# Reshaping a minibinder for a KTSC domain

The binder covers a mixed surface on a KTSC domain-containing protein from Flavobacteriaceae: a helix bearing nonpolar and acidic side chains, neighbouring strands, and a C-terminal loop with exposed backbone. All structures and binding outcomes here are computed predictions, not assay results.

Target sequence: MKNLLKYFIGIFILCLSVNTFSQEFACVELINYVKKEGREIGSVSSIQLINSSWLKKVTCYNIDGNLAVIANIKTNDYSLYGKDYIFCGITSYNWNAFNNSLYLLNSTYGELFHKYIFDYKCDCY

Starting binder, 65 residues: MSESEEEIEKLEKRLEELLKRRKSSGGSGGHLTEELLKLRLRYNFLRNPIRRERRRRRKRRRRRQ

The binder's second helix makes most of the initial contacts. Its L37, L41 and F45 lie across the target's helix and strands, while its R40, N44 and N48 hydrogen-bond to the loop. Each variant is built on the baseline, the best design so far, and compared with it. All swaps are in the binder.

## Variant 1

After swapping E to Y at position 34, predicted binding is weaker. Binder E34 rests against target Y33. A tyrosine could in principle stack there, but the variant has no reliable pose, so the loss is unexplained.

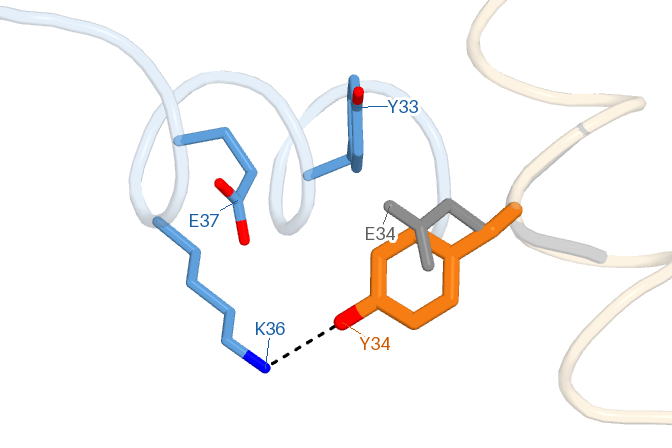
E to Y at position 34 near target Y33 and E37, with the old side chain gray, the new orange and target residues blue. Throughout, dashed lines are the polar contacts of just the one model drawn; some don't hold up in repeat predictions, and the text doesn't count them.

## Variant 2

With R to I at position 22, Y to R at 43, F to K at 45 and R to L at 51, predicted affinity drops sharply. The new placement is uncertain. Plausible costs include losing binder R22's salt bridge to target E29 and putting a charge where binder F45 meets target I63 and A68.

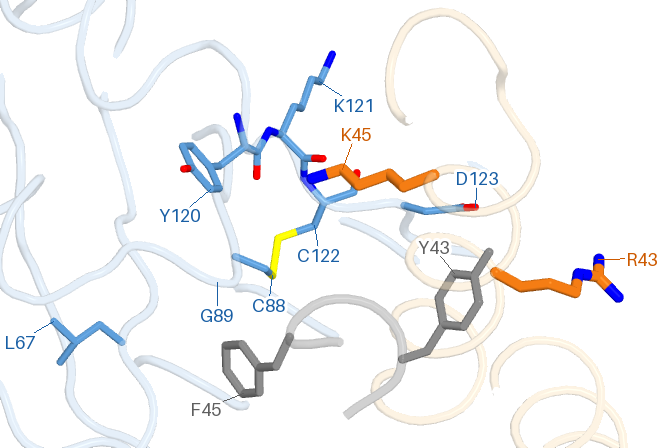
F to K at 45 and Y to R at 43, overlaid on the baseline pose near target C88 and D123.

## Variant 3

For L to I at position 19, N to A at 44, F to E at 45 and R to K at 55, the computed change in binding is a large decrease. No dependable pose emerges. Alanine cannot reproduce binder N44's hydrogen bond to the target D123 backbone, and glutamate probably suits the patch around target I63 poorly.

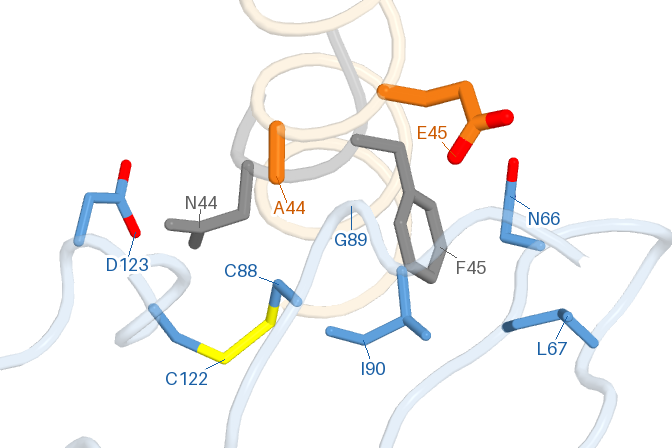
F to E at 45 and N to A at 44, near target N66, C88 and D123.

## Variant 4

Swapping R to W at position 40 and N to Y at 48 is predicted to make the binder less potent. Binder R40 pairs with target D123, and binder N48 bonds to backbone at target C88, Y120 and K121. Bulky rings may disrupt this polar network, though their placement is unresolved.

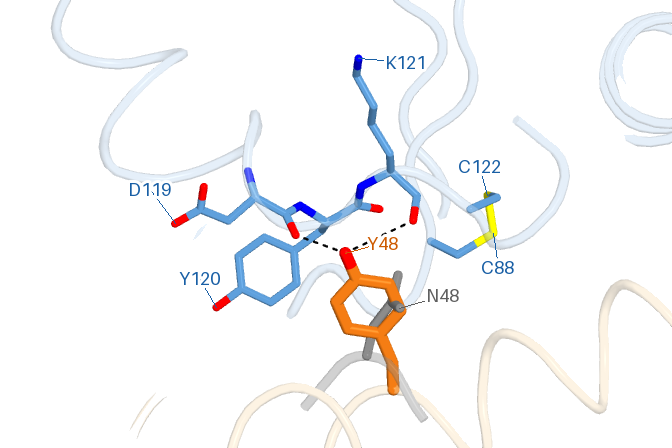
N to Y at 48, near target C88, Y120 and K121.

## Variant 5

The swaps L to F at position 37, N to W at 44, F to L at 45 and N to Y at 48 are highly detrimental to modelled binding. The geometry is uncertain, but crowding is plausible, since large rings replace small amides lying against target backbone.

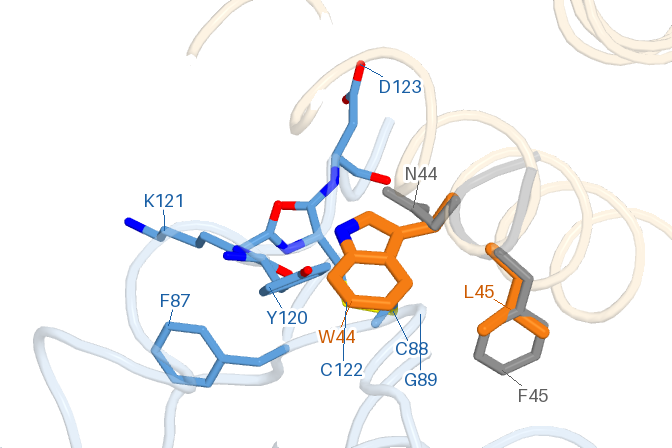
N to W at 44 and F to L at 45, overlaid on the baseline pose near target C88 and C122.

## Variant 6

After L to K at position 37, K to P at 38, R to A at 40 and F to Y at 45, predicted binding is far weaker. No clear pose remains. Proline may distort the binder helix where it meets target Y33, and alanine removes the salt bridge to target D123.

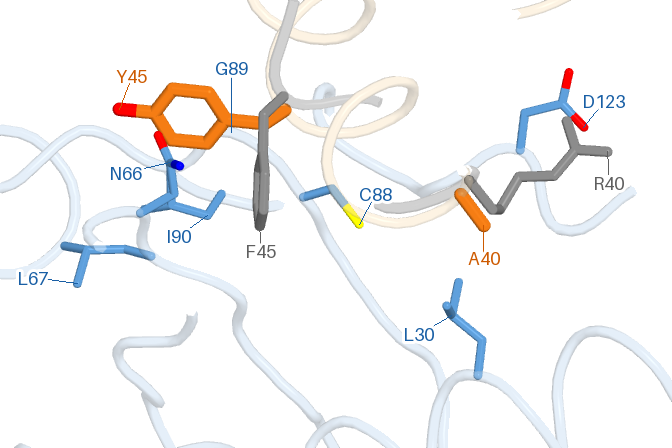
F to Y at 45 and R to A at 40, overlaid on the baseline pose near target L30, N66 and D123.

## Variant 7

With R to I at position 22, E to L at 34, N to K at 44 and P to R at 49, predicted affinity falls steeply. Binder N44 nestles against target C88, C122 and D123, where lysine may be too long. Without a trustworthy pose, the cause stays open.

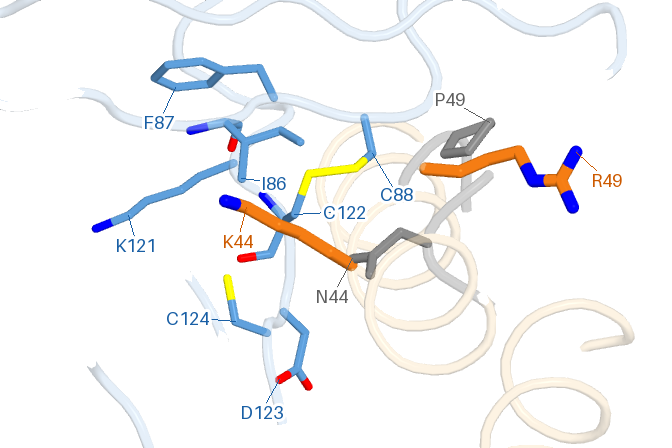
N to K at 44 and P to R at 49, overlaid on the baseline pose near target C88 and D123.

## Variant 8

For L to K at position 19, K to I at 38, R to M at 40 and N to G at 44, computed binding shows a large decrease. The new contacts are unknown, but binder R40 and N44 both engage target D123, and neither replacement offers their polar groups. Glycine may also loosen the helix.

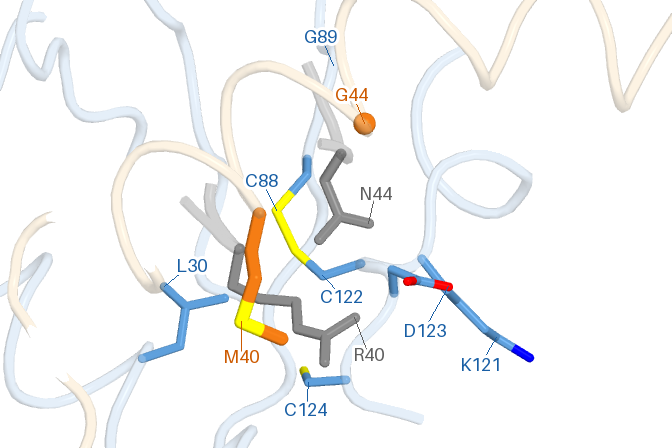
R to M at 40 and N to G at 44, near target L30, C122 and D123.

## Variant 9

Swapping L to A at position 37 is predicted to make the binder more potent. Leucine touches target E29, L30 and Y33, whereas alanine touches only Y33. Binder L15 and E16, on the first helix, now reach target Y125, while binder R40 gives up packing against target C124 and Y125. The smaller side chain probably lets the binder settle differently. This becomes the baseline.

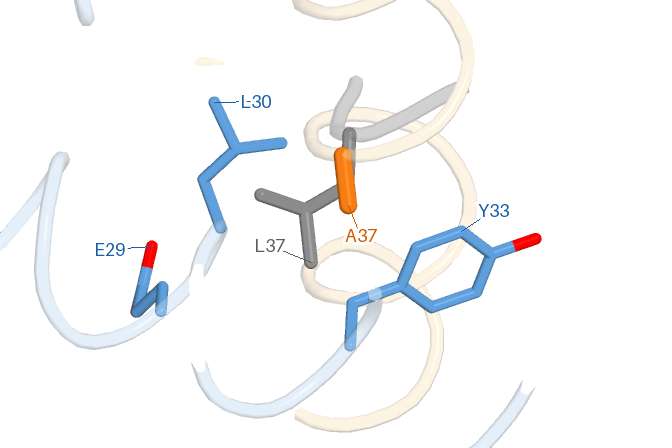
L to A at 37, near target E29, L30 and Y33.

## Variant 10

Together, N to Q at position 48 and R to E at 55 are beneficial for modelled binding. Glutamine, one methylene longer, keeps the hydrogen bonds to backbone at target C88 and Y120 and adds packing against target G89. Position 55 loses a glancing contact with target D119, whose backbone binder R52 now engages. Both swaps are carried forward.

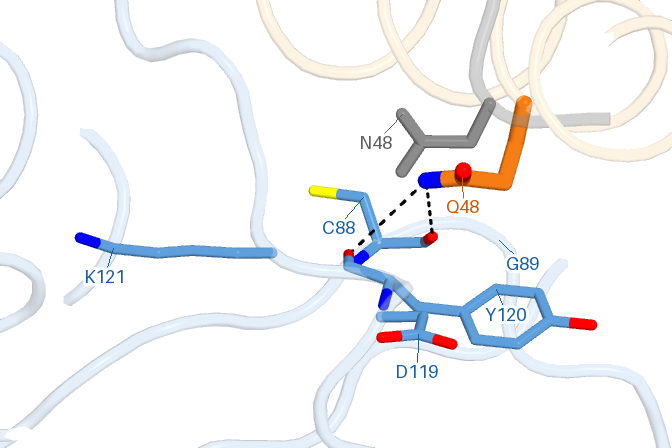
N to Q at 48, near target C88, G89 and Y120.

## Variant 11

After E to K at position 12 and L to F at 41, predicted binding is weaker. Lysine only grazes target Y125, against which glutamate packs. Phenylalanine extends leucine's reach to target N66 and A68, but binder F45 loses target I63 and binder L19 loses target Y125. These losses may outweigh the gains.

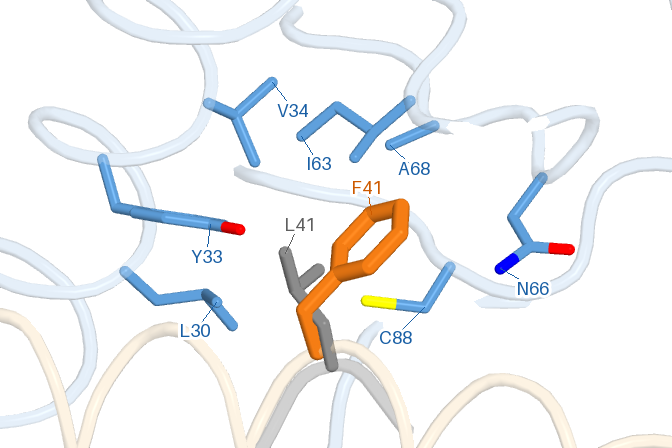
L to F at 41, near target I63, N66 and A68.

## Variant 12

With E to K at position 12, E to H at 34, L to F at 41 and Q to N at 48, predicted affinity drops sharply. Histidine removes a like charge near target E37, and phenylalanine covers more surface. However, asparagine loses target G89 and binder L19 again leaves target Y125, which may contribute to the decline.

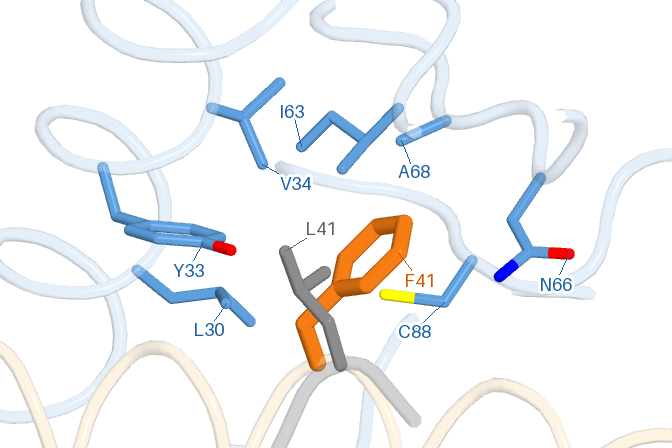
L to F at 41, near target L30, Y33 and V34.

## Variant 13

For S to K at position 2, S to A at 24, G to D at 29 and F to V at 45, the computed change in binding is a decrease. Of these positions, only 45 steadily touches the target, making it the likeliest cause. Phenylalanine spans target I63, N66, C88 and G89, while the shorter valine reaches only N66.

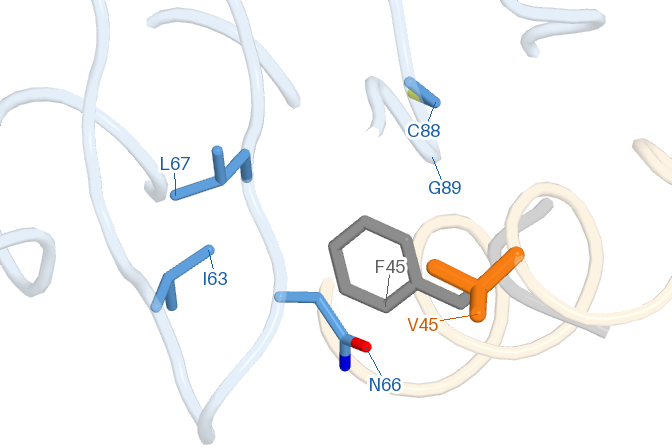
F to V at 45, near target I63, N66 and C88.

## Variant 14

Swapping E to D at position 16, H to V at 31, E to Y at 34 and L to F at 41 is predicted to make the binder more potent. Binder Y34 replaces a like-charge approach to target E37 with a hydrogen bond. Binder F41 adds target N66, although binder F45 loses target I63 and G89. Binder D16 keeps the hydrogen bond to target Y125, and binder V31 makes no steady contact.

All four swaps enter the baseline. Tyrosine at 34 and phenylalanine at 41 also appear in earlier losing variants, so their value may depend on their neighbours.

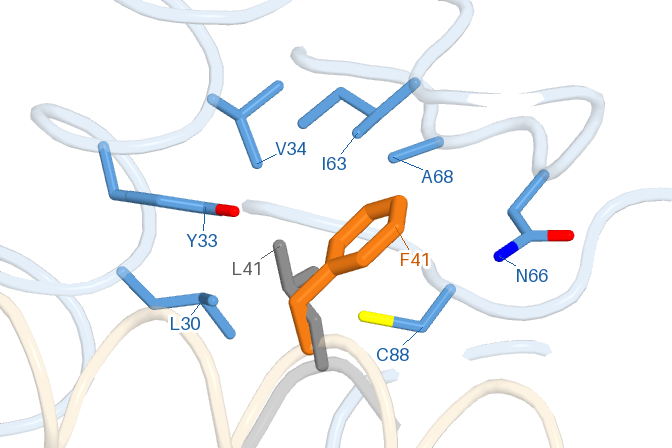
L to F at 41, near target Y33, I63 and N66.

## Variant 15

The swaps L to M at position 15, K to Q at 38, R to H at 40 and F to R at 41 are highly detrimental to modelled binding. The pose is unreliable, but arginine would bring charge among target L30, V34 and I63, and histidine probably cannot maintain binder R40's salt bridge, now with target E29.

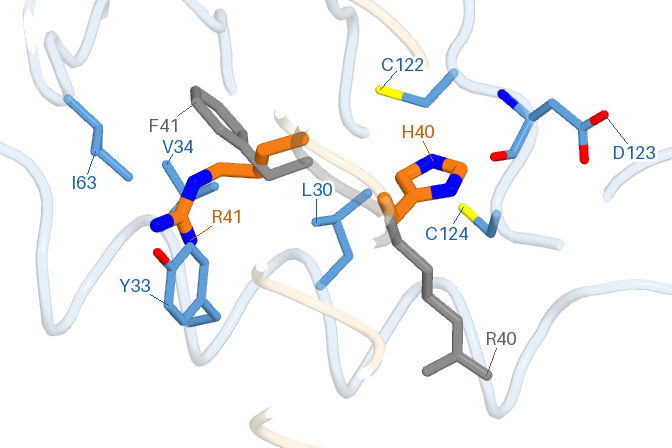
F to R at 41 and R to H at 40, overlaid on the baseline pose near target L30, V34 and I63.

## Variant 16

After E to K at position 12 and R to G at 51, predicted binding is far weaker. Lysine preserves the contacts with target Y125, and binder R51 only brushes the target before its removal. Yet binder Q48 and R52 lose their hydrogen bonds to target backbone, suggesting that glycine unsettles this stretch of helix. The charge reversal may also contribute.

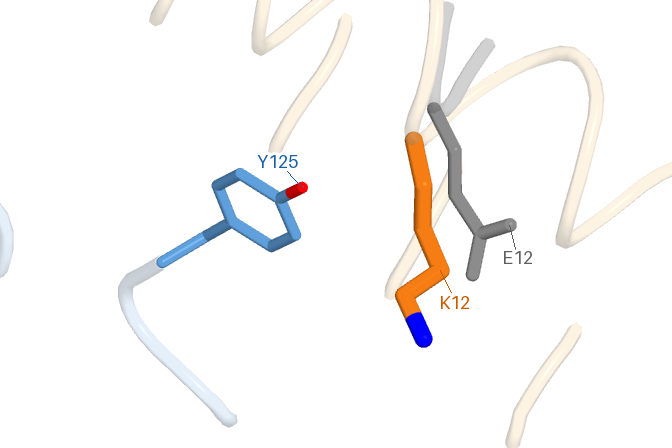
E to K at 12, beside target Y125.

## Variant 17

With F to L at position 41, Y to A at 43, F to Y at 45 and R to T at 52, predicted affinity falls steeply. The binder cannot be placed with confidence. Shorter side chains probably sacrifice packing, including binder Y43's against target D123 and Y125 and binder R52's against target D119 and Y120.

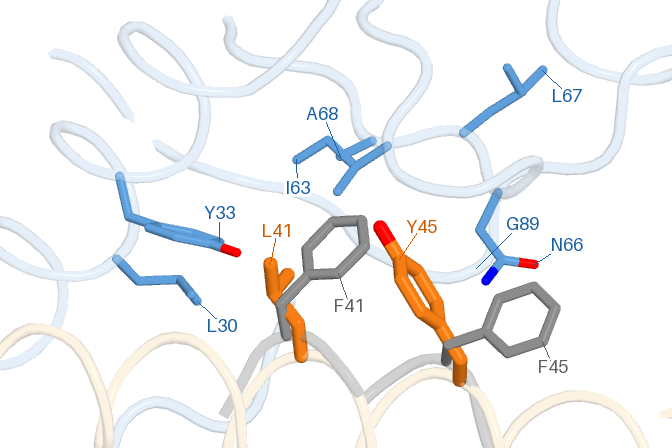
F to L at 41 and F to Y at 45, near target L30, I63 and N66.

## Variant 18

For Q to N at position 48, computed binding shows a large decrease. Asparagine still bonds to the target C88 backbone, but loses the backbone bond to target Y120 and the packing against target G89 and Y120. Binder R52 also trades its hydrogen bond to target D119 for one to Y120. Because this lone swap retains the amide, reach appears to be what matters.

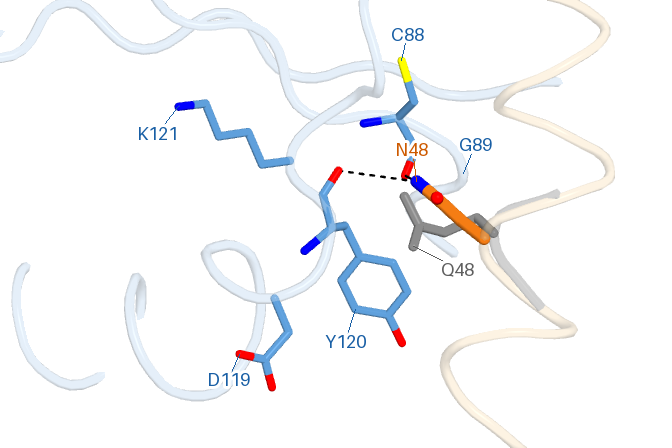
Q to N at 48, near target C88, G89 and Y120.

## Variant 19

Swapping L to I at position 15, R to V at 22, Y to V at 34 and Q to E at 48 is predicted to make the binder far less potent. No convincing pose results. The valines cannot keep the polar links to target E29 and E37, and charged glutamate, unlike glutamine, cannot donate hydrogen bonds to backbone carbonyls. Any of these could contribute.

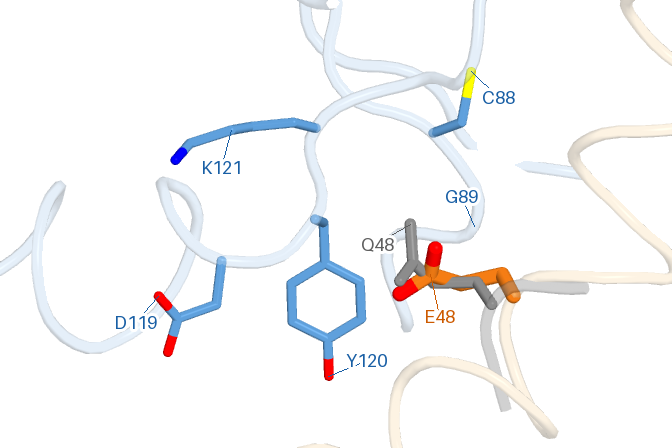
Q to E at 48, near target C88, D119 and Y120.

## What this target wants from a binder

Variant 14 is the best design, with predicted binding far stronger than at the start. It carries D16, V31, Y34, A37, F41, Q48 and E55.

Final sequence: MSESEEEIEKLEKRLDELLKRRKSSGGSGGVLTYELAKLRFRYNFLRQPIRRERERRRKRRRRRQ

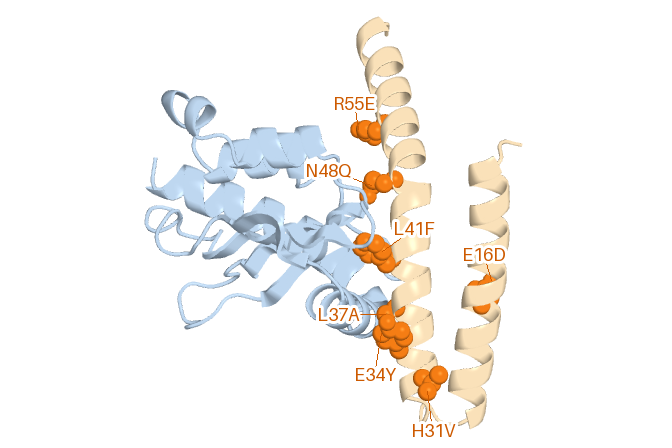
The final complex, with the target pale blue, the binder pale orange and side chains changed from the start as orange spheres.

The predictions most directly favor a small side chain at binder position 37, against target Y33, and glutamine at 48, reaching the backbone of target C88 and Y120. Single swaps support both choices.

Other preferences are inferred from contacts and combined swaps. The predictions favor hydrophobic bulk at binder 41 and 45, over the target's helix and strands, and binder N44 against the target D123 backbone. Binder R22 and R40 complement target E29, binder R52 holds target D119, and binder Y34 suits target E37 in the final setting. Binder E12, L15, D16 and L19 surround target Y125.

The predictions disfavor designs with charge at binder 41 or 45, large rings at 44 or 48, lysine at 12, or new glycine or proline in the second helix, although none of these swaps is tested alone.